Q: The target is a bacterial addiction module antitoxin: MTTISRFDVSEFLDDDELVAEYLTAAMDDENPDVFIGALGDVAKARGIAEIAKASGLGRESLYKSLRGGSKARFETLHKIVQTLGLKMTIVANGPSS
The starting antibody Fv, with heavy (HC) and light (LC) chains each numbered sequentially, is: VH: QVQLPESGPRLVKPSETLSLTCSVSGESITSRRSYWTWIRQHPGKGLEWIGNIRYNGKTEYSPSLKTRLTISIDTSKNQFYLRLNSATAADTAVYYCAREQILALSSGALLLIIAVWGQGTTVTVSS VL: DIVMTQSPLSLPVTPGEPASISCRSSQSLLYKFSLNLLDWYLQKPGQSPQLLIYLASNRASGVPDRFSGSGSGTYFTLKISRVEAEDVGVYYCMQGLELPLTFGQGTKVEIK

Backbone model:
Amino acid sequence: MTTISRFDVSEFLDDDELVAEYLTAAMDDENPDVFIGALGDVAKARGIAEIAKASGLGRESLYKSLRGGSKARFETLHKIVQTLGLKMTIVANGPSS
Amino acid sequence: QVQLPESGPRLVKPSETLSLTCSVSGESITSRRSYWTWIRQHPGKGLEWIGNIRYNGKTEYSPSLKTRLTISIDTSKNQFYLRLNSATAADTAVYYCAREQILALSSGALLLIIAVWGQGTTVTVSS
Amino acid sequence: DIVMTQSPLSLPVTPGEPASISCRSSQSLLYKFSLNLLDWYLQKPGQSPQLLIYLASNRASGVPDRFSGSGSGTYFTLKISRVEAEDVGVYYCMQGLELPLTFGQGTKVEIK
């Protein structure tokens, strides 16, 4: 039998503080597909149809934007983040970061 | 600082129900970042995971204990509970409550670790 | 169930010397993103277990850097570069990949 994760951690993606930490951590990776994938996980946990309705984006546009390797515009990703009730913040790196 | 004292009867007769309480302090038991967990340690032996519960009542149980096991939660008292029916001498152990806490990693993974343990309480199943 | 096997089960040590404990799992503990779901705990005499190492190689908060973890897949090692008297106790590995969570038998480290 192949190795299987013991639980589906997506159930934790309904906690806004954890979602913010998750997306922030994913943004630290040099590969933008990590952040896009994490954002896709959050959108699926919250409901793609609800995100599309609240953001004014089409469902197909959301799927394309959140697919790994997508070239989604920043304005699209920013709109999705805002629709999730989140705010992007830029913080200066310290000397030890 | 999170503390997880265990309490309950230290002596249980065979065939009776083993019941323990974990009182959570320093954090709300309704935290959505945690599973609240029971683990036991048999005399002179290693550790055995029993099961866990989340704030919403969802449980996961060890398959070896599942048919006798109930874990429950009372958010108003900030407590969670272990009930193990039909106790036998094999259930004699030190029982710990613990917190499994979620971590968000920059790799885009979510993981659980067990960082906080209670002090443990010894339960003896004997005539 | 994933079986966790530790070696040695008893490890007498001299303070100042290095120590090494191995842990083998019956299945690969490799998870997504190249993560190994293997944790190390120390239970000092009269205390409850405390987390030392998570995800094979990450030290928990407050753990001295003389402790290090390594390994991948089915074989893992905990090393203490210079043992101190406060390091005595029983060391356990644990797999976090599937339920039930399972522990090694423990390695008792004591001063000779």
């Amino acid at each position: 039998m192949t190795t299987i994760s013991r639980f589906d951690v997506s159930e934790f993606l309904d906690d806004d503080e954890l979602v913010a930490e998750y997306l922030t951590a994913a943004m630290d990776d040099e590969n933008p597909d990590v952040f896009i994938g994490a954002l896709g996980d959050v959108a699926k946990a919250r409901g793609i149809a609800e995100i599309a309705k609240a953001s004014g984006l089409g469902r197909e546009s959301l799927y394309k934007s959140l697919r790994g390797g997508s070239k989604a515009r920043f304005e699209t990703l920013h709109k999705i983040v805002q629709t999730l009730g989140l705010k992007m913040t830029i913080v200066a790196n310290g000397p030890s970061s | 600082q999170v503390q997880l004292p265990e309490s309950g009867p230290r002596l249980v007769k065979p065939s009776e129900t083993l019941s323990l309480t974990c009182s959570v302090s320093g954090e709300s038991i309704t935290s959505r970042r945690s599973y609240w967990t029971w683990i036991r340690q048999h005399p002179g032996k290693g550790l055995e995971w029993i099961g866990n519960i989340r704030y919403n009542g969802k449980t996961e149980y060890s398959p070896s204990l599942k048919t006798r096991l109930t874990i429950s939660i009372d958010t108003s008292k900030n407590q969670f509970y272990l009930r193990l029916n039909s106790a036998t001498a094999a259930d004699t152990a030190v029982y710990y409550c613990a917190r499994e806490q979620i971590l968000a990693l920059s790799s885009g993974a979510l993981l659980l670790i067990i960082a906080v343990w209670g002090q443990g309480t010894t339960v003896t199943v004997s005539s | 169930d994933i079986v966790m096997t530790q070696s040695p089960l008893s490890l007498p040590v001299t303070p100042g010397e290095p120590a090494s404990i191995s842990c083998r799992s019956s299945q690969s503990l490799l998870y997504k993103f190249s993560l190994n779901l293997l944790d190390w705990y120390l239970q000092k005499p009269g205390q409850s277990p405390q987390l030392l190492i998570y995800l094979a190689s990450n030290r928990a908060s407050g753990v001295p850097d003389r402790f290090s973890g390594s390994g991948s897949g089915t074989y893992f090692t905990l090393k203490i570069s210079r043992v101190e008297a406060e390091d005595v106790g029983v060391y356990y590995c644990m797999q976090g990949l599937e339920l039930p969570l399972t522990f090694g038998q423990g390695t008792k480290v004591e001063i000779k």

A: All structures and binding effects here are computed, not measured.

Q: Would you expect HC S106P and L110F, in CDR-H3, to loosen the binder's hold?

A: Yes, the predicted hold loosens, so the start remains the incumbent. HC Ser106 grazes the target around Asp28, and HC Leu110 rests on target Val9 and Tyr22. The variant cannot be placed reliably, leaving the cause unclear.

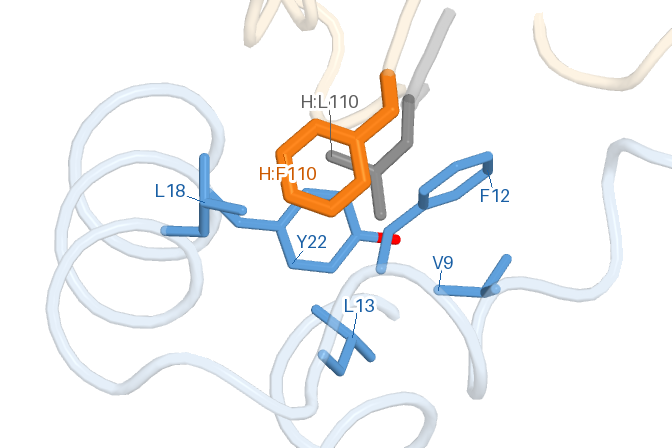
HC L110F near target Val9, Phe12 and Tyr22, with the old side chain gray, the new orange and target residues blue. Here and below, any dashes link polar atoms that lie close in one sampled model; some don't hold up in repeat predictions, and the text doesn't count them.

Q: Should HC R32E in CDR-H1 with Y55T in CDR-H2 bind worse than the incumbent?

A: Yes, it is predicted to bind worse. Both original residues lightly touch target Asp14. No dependable pose emerges, but glutamate may be repelled by target Asp14 and Asp15.

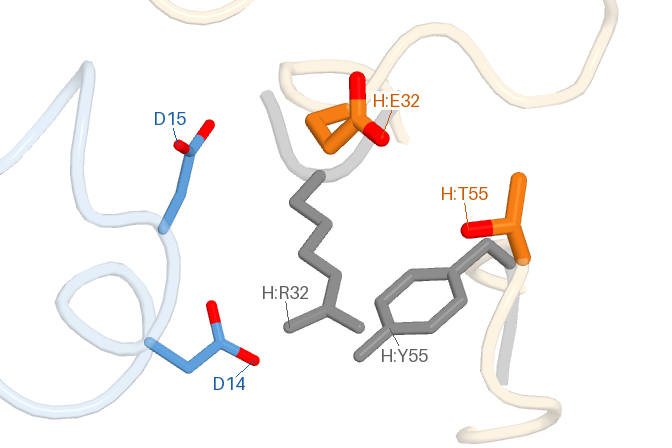
HC R32E and Y55T beside target Asp14 and Asp15.

Q: Do HC Y55N and I102L with LC Y31N make a better binder?

A: No, a poorer one is predicted. HC Ile102 in CDR-H3 lies against target Phe12 and Leu18, while HC Tyr55 and LC Tyr31 skim target Asp14 and Ser5, respectively. The new contacts are uncertain, and no single substitution can be blamed.

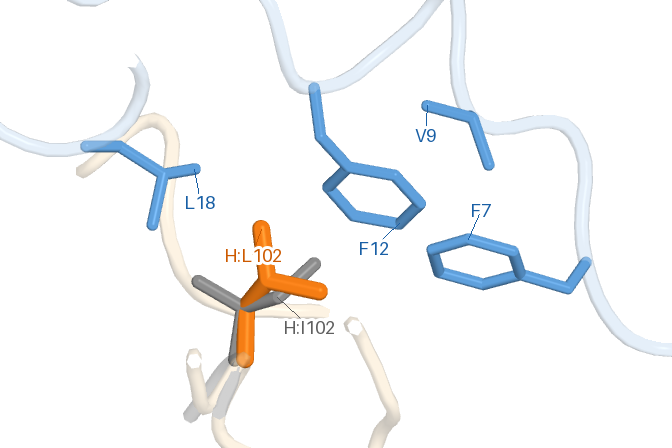
HC I102L near target Phe7, Val9, Phe12 and Leu18.

Q: Would HC I102A with LC F33K loosen the hold?

A: No, the modelled hold tightens, and this becomes the incumbent. HC Ala102 keeps target Phe12 but loses Leu18, while LC position 33 in CDR-L1 has no consistent contact either way. HC Arg32 gains a hydrogen bond to the target's Asp14 backbone, and HC Leu112 trades target Phe7 for Phe12. The small alanine may let the interface resettle, though neither substitution is isolated.

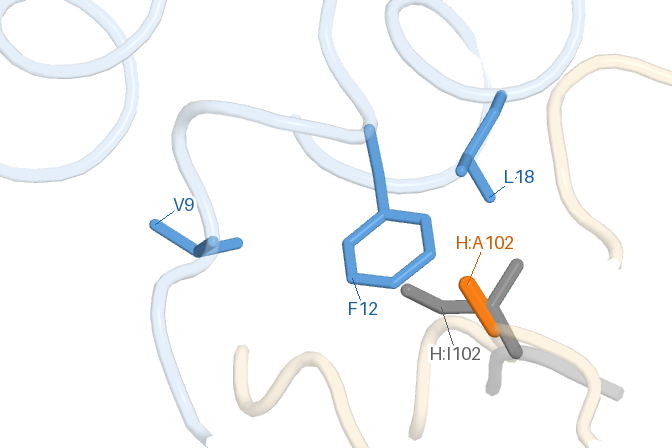
HC I102A near target Val9, Phe12 and Leu18.

Q: Should HC R54W and L105V with LC L97I bind worse?

A: No, predicted binding is about the same, and the incumbent stays. HC Trp54 packs against target Glu11 and Phe12, replacing arginine's hydrogen bond to the Glu11 backbone and salt bridge to Asp14. HC Arg32 takes over that bridge, perhaps compensating. LC position 97 loses its backbone hydrogen bonds to target Ser5 and Arg6, while HC position 105 still grazes target Ala25.

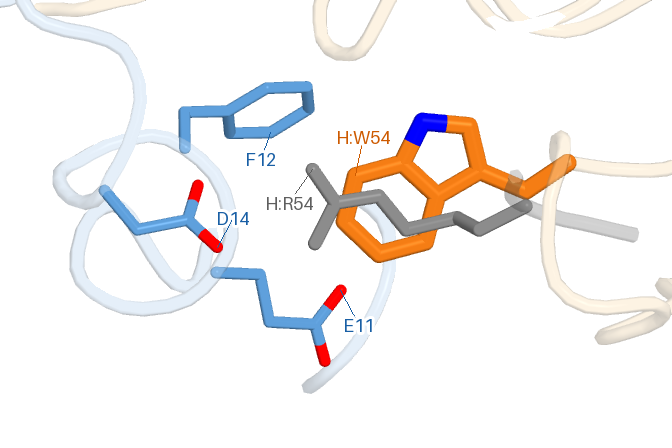
HC R54W near target Glu11, Phe12 and Asp14.

Q: On this incumbent, do HC S106P and L110F make a better binder?

A: No, the two are predicted to be on par, so neither substitution is kept. HC Pro106 meets target Asp28, and HC Phe110 covers target Val9, Phe12, Leu18 and Tyr22, as leucine does. HC Arg54 switches from target Asp14 to Glu11. This pair fares worse in the first step, so background appears to matter.

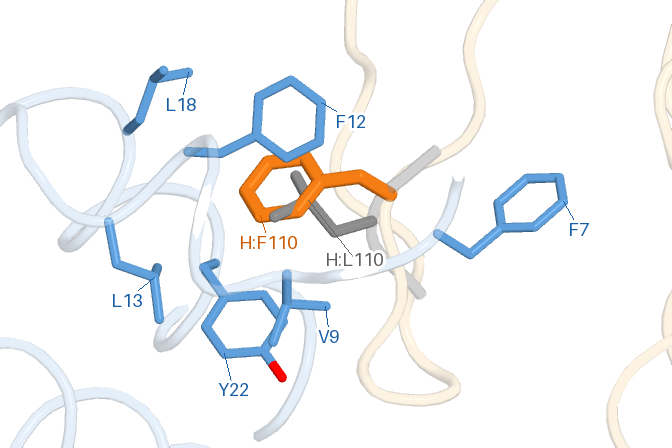
HC L110F among target Val9, Phe12, Leu18 and Tyr22.

Q: Would HC L105V, S106P and L110F together loosen the hold?

A: No, the predicted hold tightens greatly, and all three are kept. HC Pro106 lies against target Asp28 and Asp29, and HC Phe110 against target Phe12, Leu18 and Tyr22. Only L105V separates this from the previous step, yet valine, like leucine, merely brushes target Ala25. Its beta-branching may shape the loop in this combination, since it brings no net gain alongside HC R54W and LC L97I.

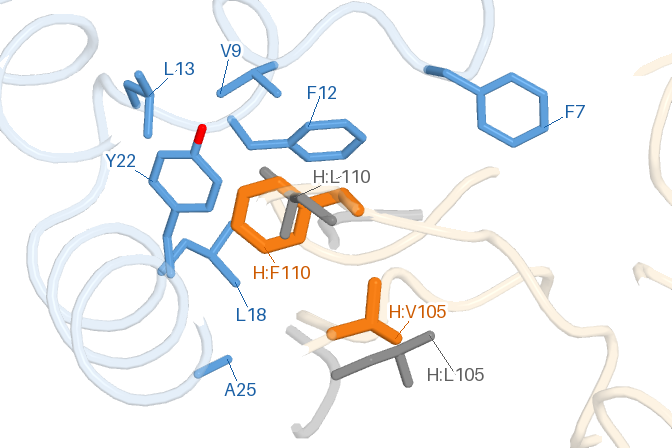
HC L110F and L105V near target Phe12, Leu18, Tyr22 and Ala25.

Q: Should HC S107A with L111I, both in CDR-H3, bind worse?

A: No, it is expected to bind better and becomes the incumbent. HC Ala107 skims target Asp29 and Val34 as serine does, and HC Ile111 touches target Phe7 less than leucine does. These contacts do not explain the gain.

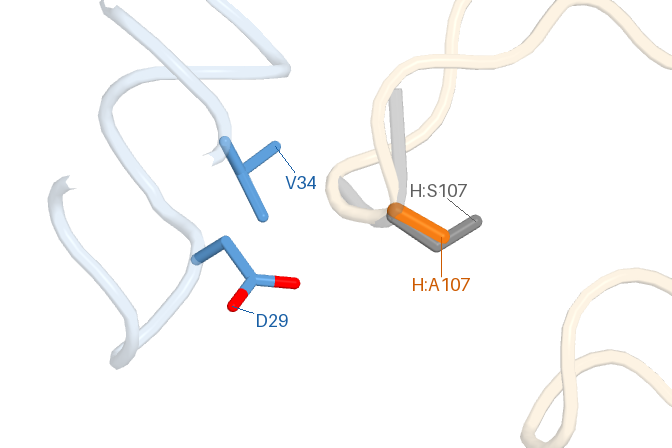
HC S107A beside target Asp29 and Val34.

Q: Is the version with HC L112D and LC L37V a better binder?

A: No, it is computed to be poorer. HC Asp112 adds a salt bridge to target Arg6, but HC Glu60 loses its own. LC Val37 retains leucine's contact with target Phe7. The added acid may simply compete for an arginine that already has partners.

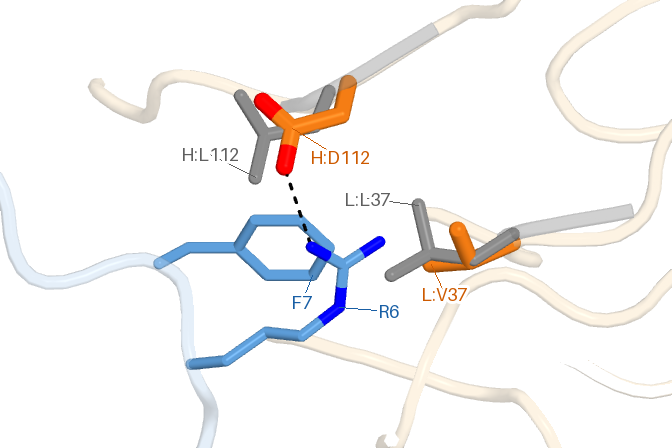
HC L112D and LC L37V near target Arg6 and Phe7.

Q: Would you expect HC V105F with LC Y31L to loosen the hold?

A: Yes, the modelled hold loosens. HC position 105 still grazes target Ala25, and LC position 31 still meets target Phe7, so the contacts give no clear reason. Losing valine's branching or tyrosine's ring could matter.

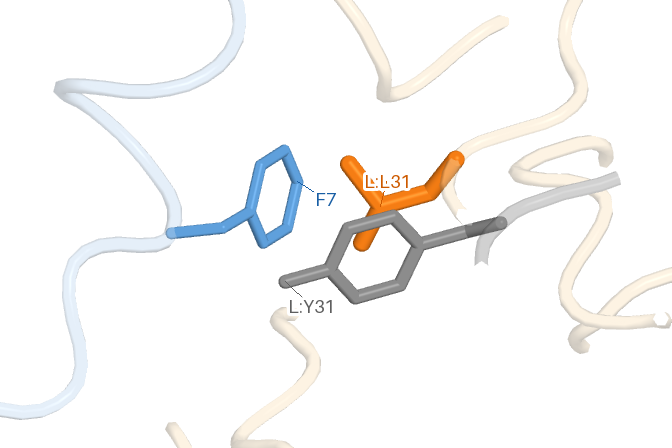
LC Y31L beside target Phe7.

Q: Should HC L103I with LC K32I bind worse?

A: No, about the same binding is predicted, and the incumbent stays. Neither position consistently reaches the target, before or after. LC Lys33 gains a salt bridge to target Asp29 without evident benefit.

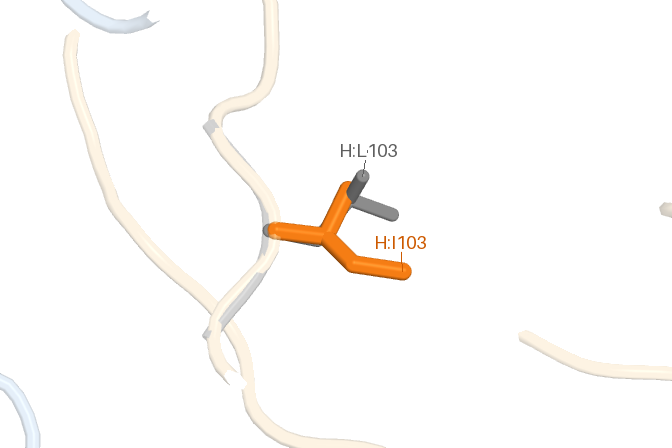
HC L103I, with no target residue close enough to draw.

Q: Do HC R32S, Y55D and G108V make a better binder?

A: No, a far poorer one is predicted. HC Ser32 reduces a salt bridge with target Asp14 to a hydrogen bond, and HC Asp55 loses tyrosine's light touch there, possibly through repulsion. HC Val108 presses on target Tyr22 and Val34 but lacks glycine's backbone hydrogen bond to Tyr22. HC Pro106 leaves target Asp28 and Asp29, suggesting a displaced loop.

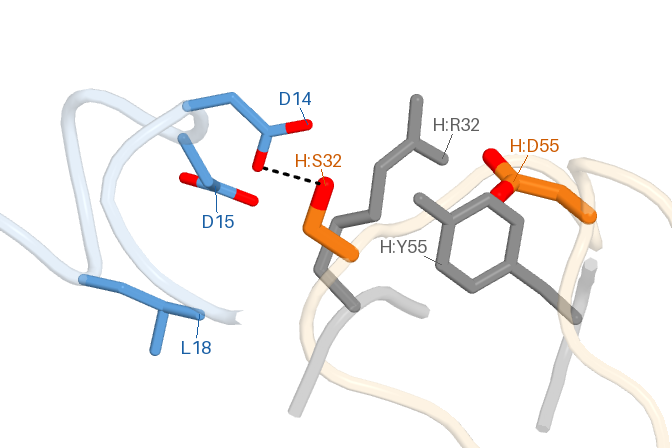
HC R32S and Y55D near target Asp14, Asp15 and Leu18.

Q: Would HC E60R and F110I with LC L101E loosen the hold?

A: Yes, the predicted hold loosens sharply. HC Arg60 gives up glutamate's salt bridge to target Arg6 and pairs with target Glu11, while LC Glu101 picks up Arg6. HC Ile110 keeps target Leu18 and Tyr22 but loses Val9 and Phe12, and HC Pro106 loses its packing too. New charge pairs apparently cannot offset these losses.

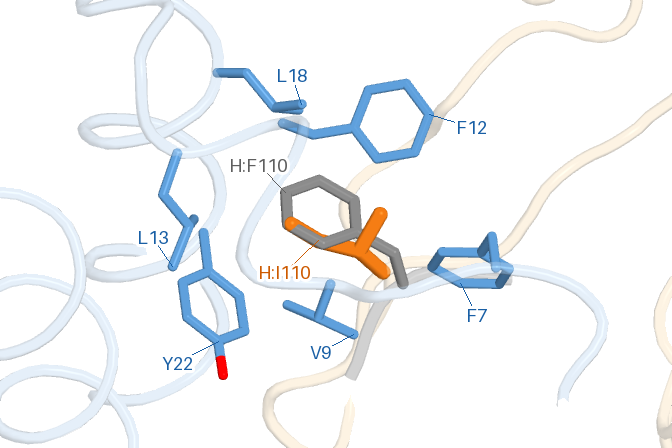
HC F110I among target Val9, Phe12, Leu18 and Tyr22.

Q: Should HC I114M with LC Y31F bind worse?

A: No, computed binding is about level, and neither is kept. HC position 114 has no steady contact either way. LC Phe31 still lies against target Phe7, suggesting tyrosine's hydroxyl is dispensable, although HC Glu60 loses its bridge to target Arg6.

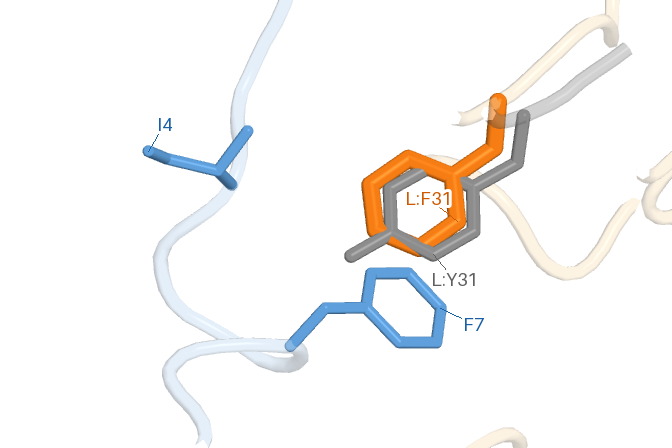
LC Y31F near target Ile4 and Phe7.

Q: Is the version with HC R32W and A104G a better binder?

A: No, it is predicted to be much poorer. It removes the charge that pairs HC Arg32 with target Asp14 and the methyl group of HC Ala104, which sits against target Glu21. Either loss could matter, but there is no trustworthy pose to inspect.

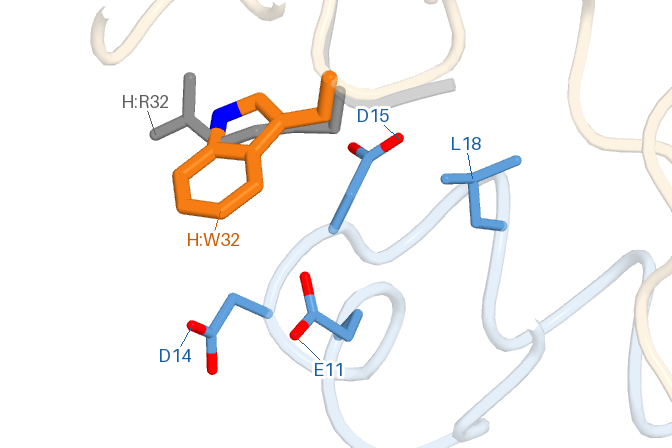
HC R32W near target Glu11, Asp14, Asp15 and Leu18.

Q: Would HC G57E with L103I loosen the hold?

A: No, the predicted hold is essentially unchanged, and the incumbent stays. These CDR-H2 and CDR-H3 positions make no lasting target contact before or after, which may explain their tolerance.

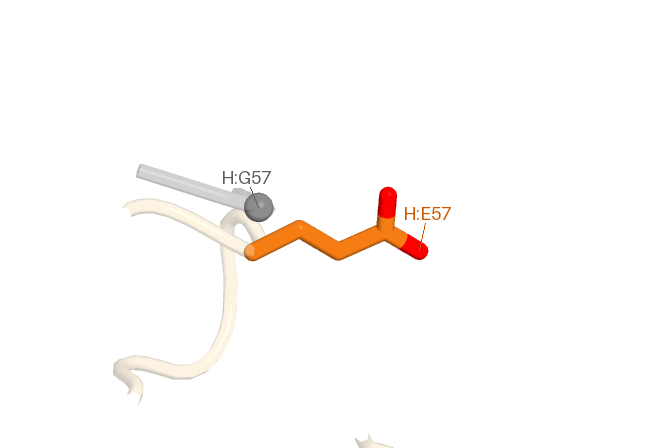
HC G57E, with no target residue near enough to show.

Q: Which design is best overall?

A: The one carrying HC I102A, L105V, S106P, S107A, L110F and L111I with LC F33K. It is predicted to bind far better than the start, with moderate confidence in its interface: VH: QVQLPESGPRLVKPSETLSLTCSVSGESITSRRSYWTWIRQHPGKGLEWIGNIRYNGKTEYSPSLKTRLTISIDTSKNQFYLRLNSATAADTAVYYCAREQALAVPAGAFILIIAVWGQGTTVTVSS VL: DIVMTQSPLSLPVTPGEPASISCRSSQSLLYKKSLNLLDWYLQKPGQSPQLLIYLASNRASGVPDRFSGSGSGTYFTLKISRVEAEDVGVYYCMQGLELPLTFGQGTKVEIK

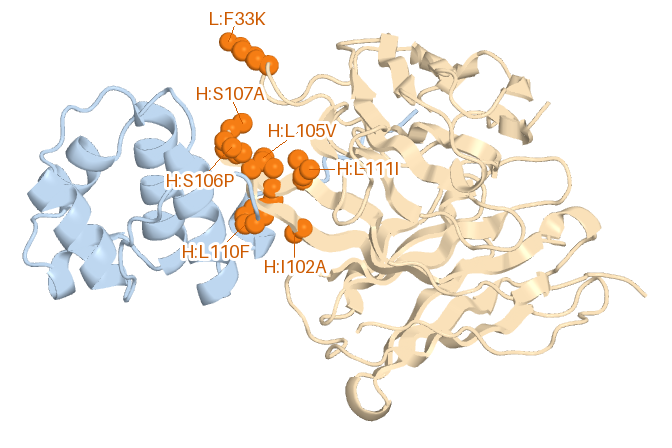
The final complex, with the target pale blue, the binder pale orange and substituted side chains as orange spheres.

Q: What does this target want from a binder?

A: The predictions favor nonpolar packing flanked by matched charges. HC Phe110 covers target Val9, Phe12, Leu18 and Tyr22, with HC Tyr35 and a small HC Ala102 also on Phe12. An aromatic ring at LC position 31 joins LC Leu37 on target Phe7. Basic HC Arg32, Arg33, Arg54 and Lys58 meet the target's acidic Asp14, Glu21 and Glu11, while HC Glu60 and Glu100 pair with target Arg6. In CDR-H3, the predictions favor Val105, Pro106 and Phe110 together, then Ala107 with Ile111, while retaining Ala104 and Gly108.

They disfavor variants that remove the positive charge at HC position 32, enlarge HC Gly108, put isoleucine at HC position 110 or add acids around target Arg6. Each of those comes with other substitutions, so individual blame remains an inference.